Engineer: The target is a PqqD family protein from Streptomyces: MPLADTRRLRLVGSLHLQPGPEGTAQVVDDRTFTAAHVNTSARILLEALREPRTQEDLQAIFAKAADCSQKETVGPVARLVEELVEYGWVEEVDGEA

The starting minibinder is: MSERERREAIEAARIRLRLLKKYRGYASYREEGGKPYLEISGVSPFITLIIRPNGGKPRSLEELYNYLVSKVEERIRELER

Backbone model:
């Protein structure tokens, strides 16, 4: 995946987020009956993905939330995005259709 | 079931099957309220996956894993007919 990825991603419609304790969340995927517990960092980014976001958008959001430089978020955001794609939890918004 | 719904169901089932097979070594047997579930943890610093059976009476990791895999494979065969 290119470092300057301009792909816009959004949560798939079957995915539902529910608040959890201490800023965490629970995730339910209606199509697979798969659920998850996600930490505060993942919750923030999943909430942001309710709207189409590039990886750079996610880096800026994560940097603000974690109070760190955007450069420091490149690895963690890439890791999370890879997981979300692997789990089938995000879709690409191509041409914004 | 529309053709689009069928394709989406196949894709979802194939993703679940890949996750079950790929992350077998990170899976644990768990119970909540007497109901078993498979927990996949230690892979992601962010996310712990929870996969619940929709039936059967698995009582160990091996039984639960085999049940989940067999049901997903059966589902894929049904959808591809």
């Amino acid at each position: 995946m290119p470092l300057a990825d301009t792909r816009r991603l959004r949560l798939v419609g079957s995915l539902h987020l529910q608040p959890g304790p201490e800023g965490t969340a629970q995730v339910v995927d209606d199509r697979t009956f798969t659920a998850a517990h996600v930490n505060t960092s993942a919750r923030i980014l999943l909430e942001a993905l309710r709207e189409p976001r590039t990886q750079e958008d996610l880096q800026a959001i994560f940097a603000k939330a974690a109070d760190c430089s955007q450069k420091e978020t490149v690895g963690p955001v890439a890791r999370l995005v890879e997981e979300l794609v692997e789990y089938g939890w995000v879709e690409e918004v191509d041409g914004e259709a | 079931m529309s053709e689009r719904e069928r394709r989406e169901a196949i894709e979802a089932a194939r993703i679940r099957l890949r996750l079950l097979k790929k992350y077998r070594g990170y899976a644990s047997y768990r119970e909540e309220g007497g109901k078993p579930y498979l927990e996949i943890s230690g892979v992601s610093p962010f996310i712990t996956l929870i996969i619940r059976p929709n039936g059967g009476k698995p009582r160990s990791l091996e039984e639960l894993y085999n049940y989940l895999v067999s049901k997903v494979e059966e589902r894929i065969r049904e959808l591809e007919r």

Analyst: All structures and binding outcomes here are computed predictions, not laboratory measurements.

Engineer: What does R16D+V43A+I50V+I51D do to the binder?

Analyst: It ranks far worse than the start, which remains the reference. Binder Arg16 originally hydrogen-bonds to the backbone of target Thr32, Val43 bonds through its backbone to target Arg79, and Ile50 and Ile51 lie along a target strand. The variant has no reliable placement. The new aspartates may be costly to bury, but no change is tested alone.

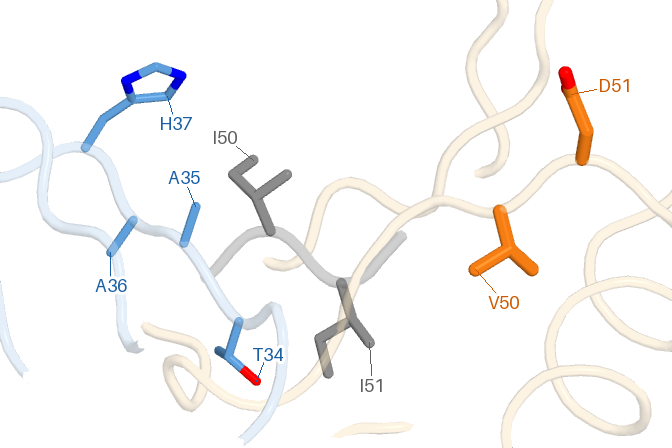
I50V+I51D is overlaid on the earlier design's pose near target Thr34 to His37, with old side chains gray, new ones orange and target residues blue. In every panel, a dashed line is a polar contact in that particular model; the description keeps to bonds found in a majority of the models.

Engineer: How does E8N+Y23D+F46H fare?

Analyst: It underperforms in silico. In the binder's first helix, Asp23 loses the tyrosine's hold on target Glu86, while position 8 still just grazes target Arg31. In the binder loop, His46 adds a hydrogen bond to target Asn39 but gives up packing against Ser41, Ala42, Pro76 and Arg79. Polar replacements probably cover these surfaces less well.

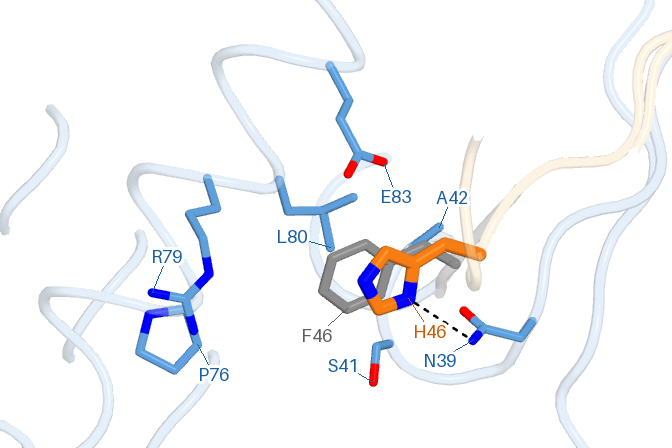
F46H is shown with target Asn39, Pro76, Arg79 and Leu80.

Engineer: And A12G?

Analyst: Predicted affinity rises, making this the reference. Either residue only brushes target Arg31 and Thr32, but nearby binder Ile15 now rests on target Thr32, and binder Arg16 gains a hydrogen bond to the backbone of target Phe33. Glycine usually costs helix stability, yet removing the methyl may let this helix settle closer.

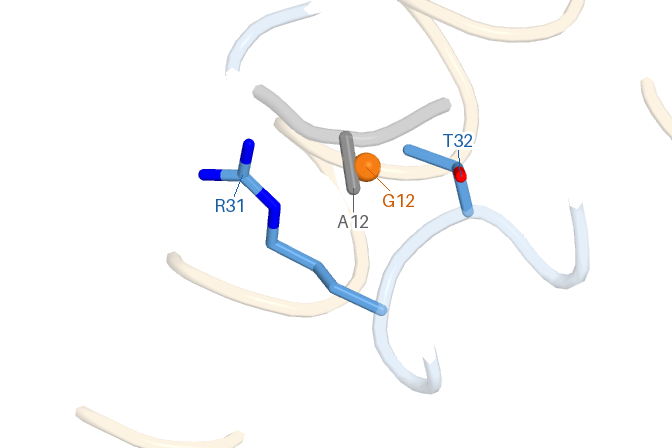
A12G appears beside target Arg31 and Thr32.

Engineer: What about E11D+P45D+F46Y+I47K?

Analyst: It comes out far behind in the prediction, with no dependable bound structure. In the reference, binder Glu11 pairs with target Arg31, Pro45 and Phe46 lean on target Arg79, and Ile47 nestles among target Val38, Leu80, Tyr87 and Trp89. Putting a charged lysine into that hydrophobic patch is one plausible cause.

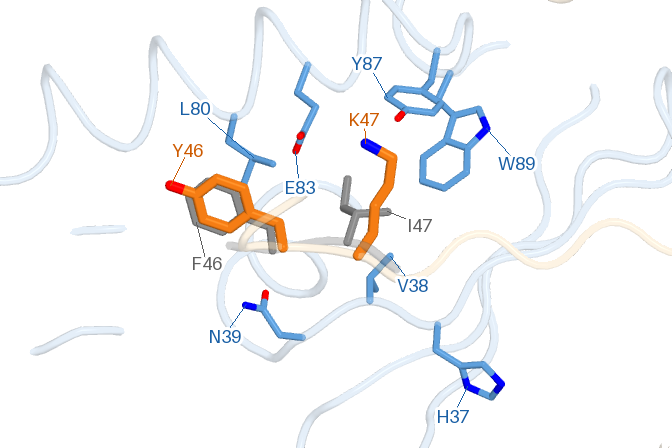
F46Y+I47K is drawn with target Val38, Leu80, Tyr87 and Trp89.

Engineer: Where does A13I+R18H+L19M+S44N land?

Analyst: It ranks far worse. Binder Asn44 keeps the serine's hydrogen bond to target Glu83 and adds one to Tyr87. On the first helix, His18 engages target Glu86, Met19 lets go of it, and Ile13 hardly meets the target. Binder Pro45 and Phe46 stop packing against target Arg79, so the polar gains may come at the expense of loop fit.

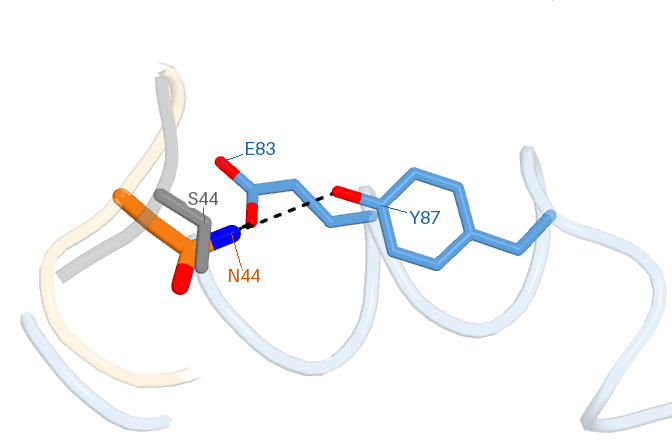
S44N is shown with target Glu83 and Tyr87.

Engineer: What happens with E11H+G12K+F46V+L49A?

Analyst: Predicted affinity falls sharply, and the binder's placement is uncertain. The changes remove the acid paired with target Arg31, add bulk at position 12, shrink the loop's phenylalanine and trim the leucine lying against target Tyr87 and Trp89. Crowding and lost hydrophobic contact could both contribute.

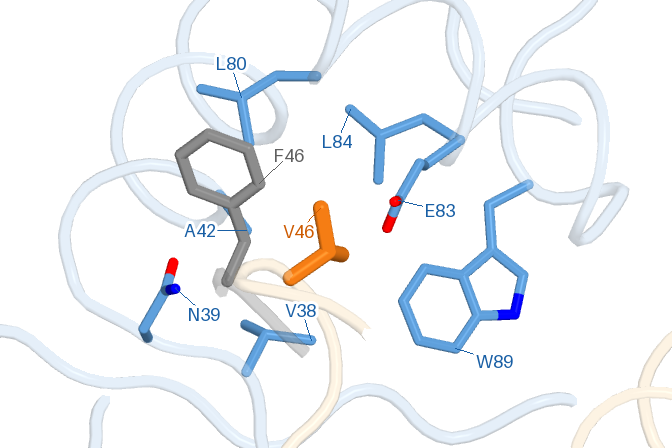
F46V appears with target Asn39, Ala42 and Leu80.

Engineer: How about L20I+Y23F+Y65H?

Analyst: This variant outperforms the reference in silico and replaces it. Binder Phe23 still lies against target Glu86 without the tyrosine's hydrogen bond, and binder Lys22 now packs there too. The hydroxyl therefore seems dispensable. Positions 20 and 65, in the binder's helices, make no lasting target contact, and the credit cannot be assigned to one change.

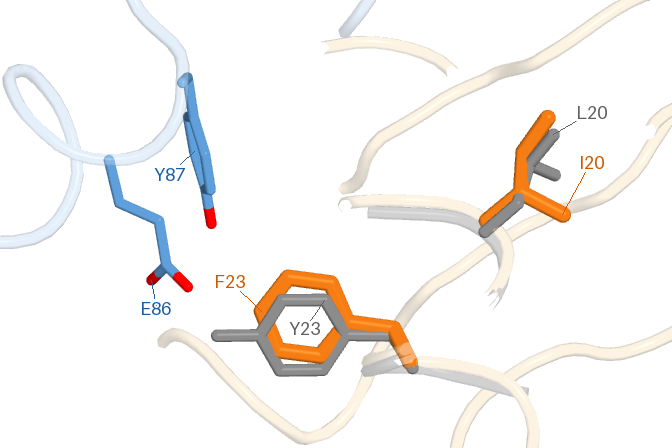
Y23F+L20I is shown with target Glu86 and Tyr87.

Engineer: What follows from E8D+I15V+F23H+F46G?

Analyst: The predicted effect is strongly negative. Binder Gly46 keeps the backbone bond to target Asn39 but has no side chain to cover Ser41, Pro76, Arg79 and Leu80. Binder His23 scarcely reaches target Glu86, while positions 8 and 15 keep their earlier contacts. Lost packing at 46 and 23 is a likely explanation.

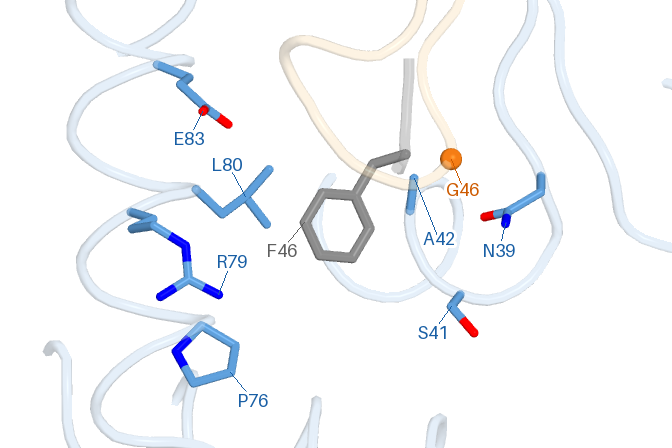
F46G is drawn with target Ser41, Pro76, Arg79 and Leu80.

Engineer: And E11D alone?

Analyst: It ranks about level, so the reference stays. The shorter acid on the first helix loses its salt bridge to target Arg31, suggesting that this pair contributes little, as is common when water competes for the charges.

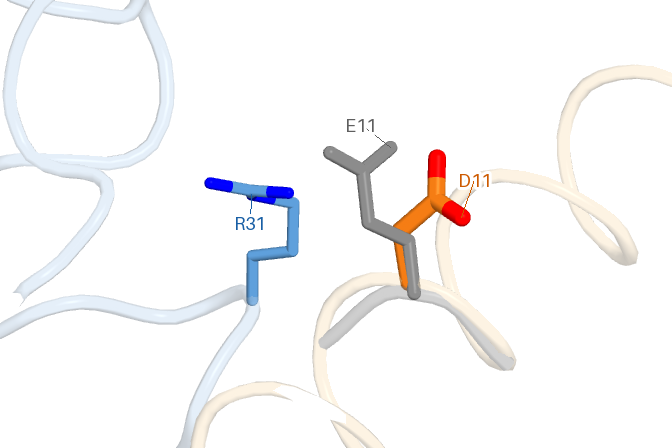
E11D appears beside target Arg31.

Engineer: What does E11Q+S44Y+L49W do?

Analyst: It underperforms badly in silico, and no trustworthy complex emerges. In the reference, binder Ser44 hydrogen-bonds to target Glu83, and binder Leu49 fits against target Tyr87 and Trp89. Large aromatic rings may overfill those sites. Losing the charge at 11 seems less likely to matter, given E11D.

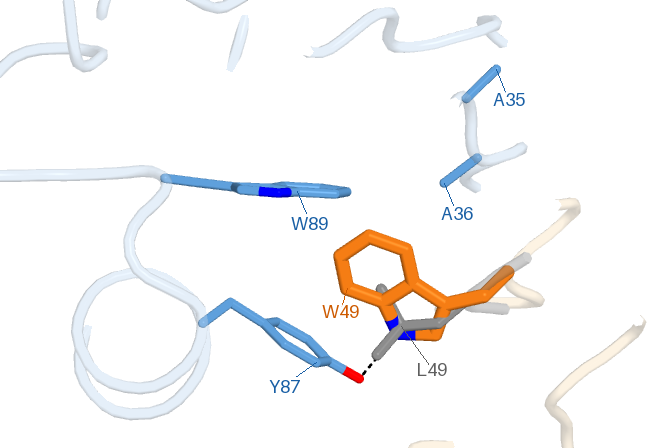
L49W is shown with target Ala35, Ala36, Tyr87 and Trp89.

Engineer: How does E11V+F46V+T48N compare?

Analyst: Predicted affinity is essentially unchanged, and the changes are not kept. Binder Val46 and Asn48 preserve the backbone bonds to target Asn39 and His37, with the valine packing on target Asn39 and Ala42 instead of the phenylalanine's wider patch. Position 11 loses its salt bridge while binder Arg18 gains one with target Glu86. Compensation is possible, but position 46 apparently need not be aromatic.

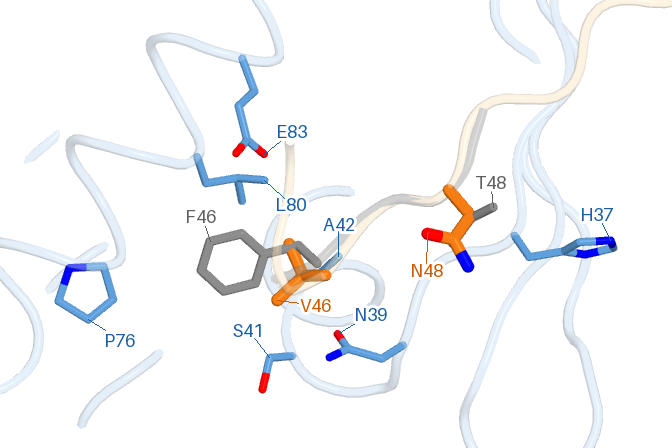
F46V+T48N is drawn with target His37, Asn39 and Ala42.

Engineer: What about I47T+I50N+I51L?

Analyst: It ranks far worse. On the binder's third strand, Thr47 trades contact with target Leu80 for hydrogen bonds to Glu83 and Tyr87. Binder Asn50 keeps its backbone pairing but leaves target His37, and position 51 still only skims target Thr34. Polar groups seem a poor substitute for hydrophobic coverage here.

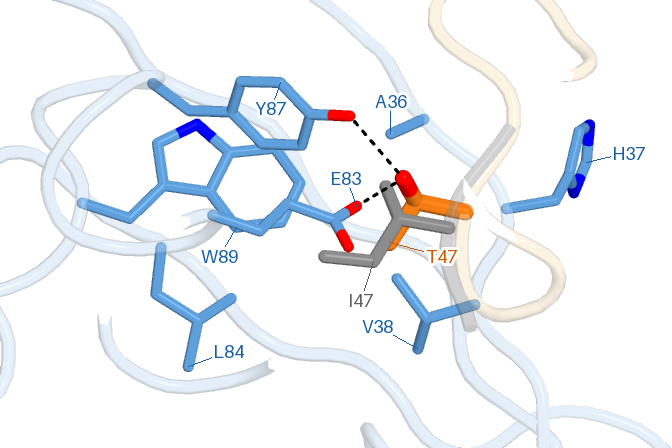
I47T appears among target Val38, Glu83, Tyr87 and Trp89.

Engineer: And I50F?

Analyst: The predicted effect is neutral, so Ile50 stays. The ring retains the isoleucine's contacts with target Ala35 and His37 and adds Ala36, with the backbone bond intact. This strand position seems to accept extra bulk without rewarding it.

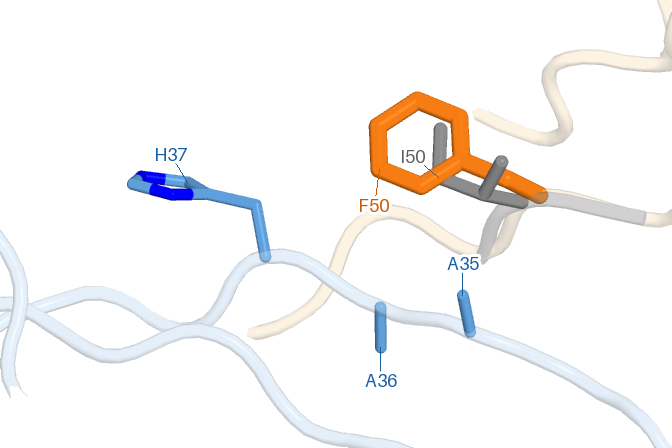
I50F is shown with target Ala35, Ala36 and His37.

Engineer: What happens with G12S?

Analyst: Predicted affinity falls steeply. Binder Ser12 presses on target Arg31, which glycine only grazes. Binder Glu11 loses its salt bridge, and farther along, Lys22 and Phe23 stop packing against target Glu86. Since that bridge looks expendable, the likelier cause is that even a small side chain displaces the helix.

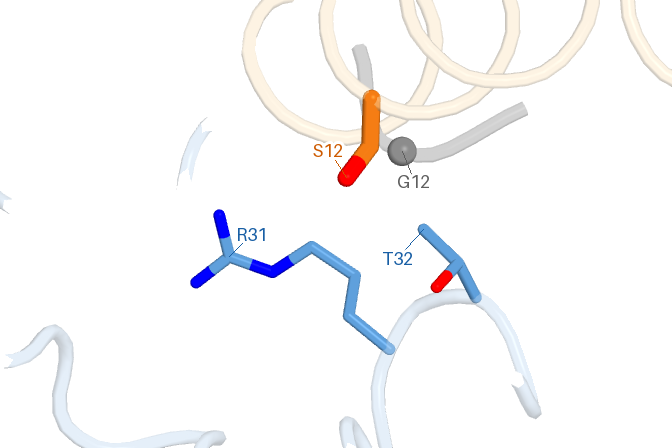
G12S is drawn beside target Arg31 and Thr32.

Engineer: How does I47V fare?

Analyst: It roughly ties in the prediction and is not adopted. Binder Val47 still sits against target Val38, Tyr87 and Trp89, exchanging Leu80 for Glu83. A smaller nonpolar, beta-branched residue appears sufficient on this strand.

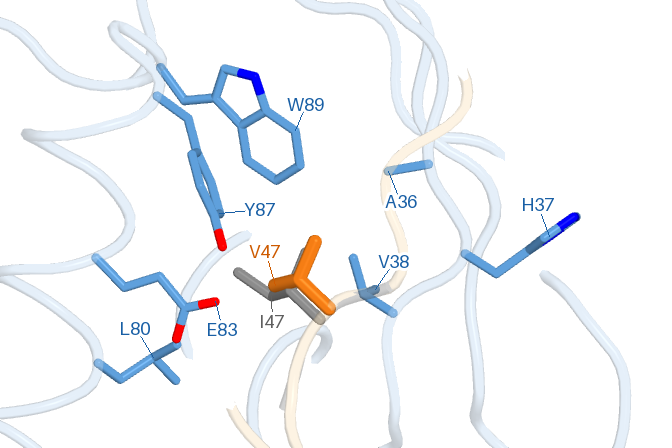
I47V appears with target Val38, Leu80, Tyr87 and Trp89.

Engineer: Where does R4F+V43A+F46M+E78R land?

Analyst: It comes out ahead in the prediction and becomes the reference. Binder Met46 keeps target Ser41 and Leu80 and packs against Asn39 and Ala42 in place of Pro76 and Arg79. Binder Ala43 gains a backbone hydrogen bond to target Arg79, and the salt bridge to target Arg31 passes from binder Glu11 to Glu8. Flexible methionine may seat the loop better, though no change is isolated, including those at helix positions 4 and 78, which lack stable target contacts.

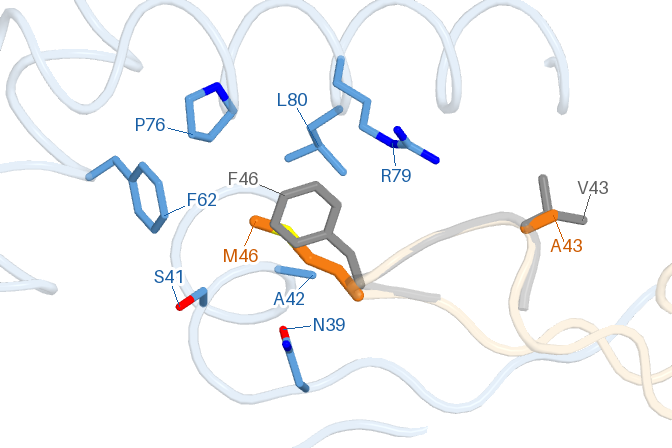
F46M+V43A is shown with target Asn39, Ala42, Arg79 and Leu80.

Engineer: What does I15V+I47L+I50T do?

Analyst: It ranks far worse. Binder Val15 loses target Tyr87, Leu47 loses target Trp89, and Thr50 gives up packing on target Ala35 and His37 while adding a hydrogen bond to the Ala35 backbone. These modest changes in shape and polarity probably add up to a looser fit.

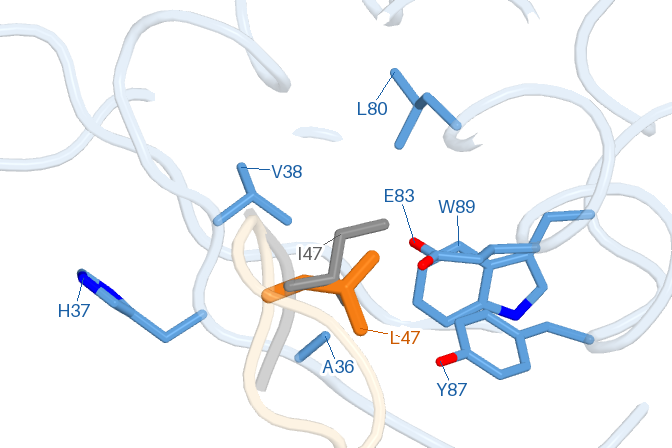
I47L is drawn among target Val38, Tyr87 and Trp89.

Engineer: Which design is best overall?

Analyst: The one carrying R4F+A12G+L20I+Y23F+V43A+F46M+Y65H+E78R, which ranks far better than the start and has a confidently predicted interface: MSEFERREAIEGARIRLRLIKKFRGYASYREEGGKPYLEISGASPMITLIIRPNGGKPRSLEELHNYLVSKVEERIRRLER

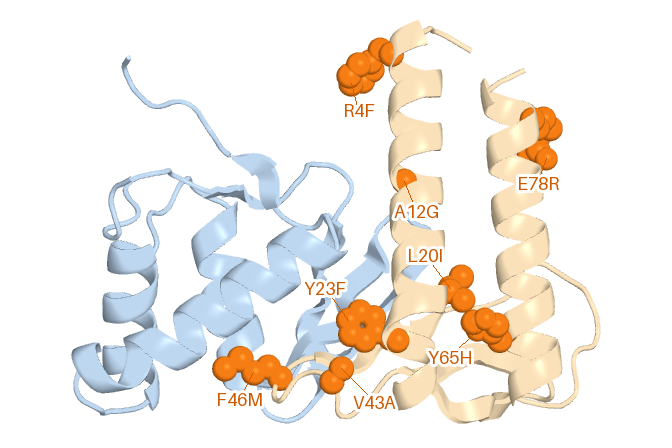
The final complex shows the target in pale blue and the binder in pale orange, with side chains that differ from the start as orange spheres.

Engineer: What does this target want from a binder?

Analyst: The predictions favor backbone pairing from binder positions 46, 48 and 50 to target Asn39, His37 and Ala35, supported by nonpolar side chains. That means methionine at 46, with phenylalanine or valine also workable, and isoleucine or phenylalanine at 50. Isoleucine or valine at 47 and leucine at 49 cover target Tyr87 and Trp89, while a small serine at 44 reaches target Glu83.

On the binder's first helix, they favor Gly12, the clearest individual preference, with Ile15 and Arg16 against target Thr32, Leu19 against target Tyr87, and Lys22 and Phe23 against target Glu86. The salt bridge from position 11 looks optional.

They disfavor a side chain at 12. With less certainty, because the changes come in groups, they also disfavor polar or charged residues at 47 and 50, glycine or histidine at 46, larger residues at 44, and a big size change at 49. Added hydrogen bonds repeatedly fail to make up for lost packing.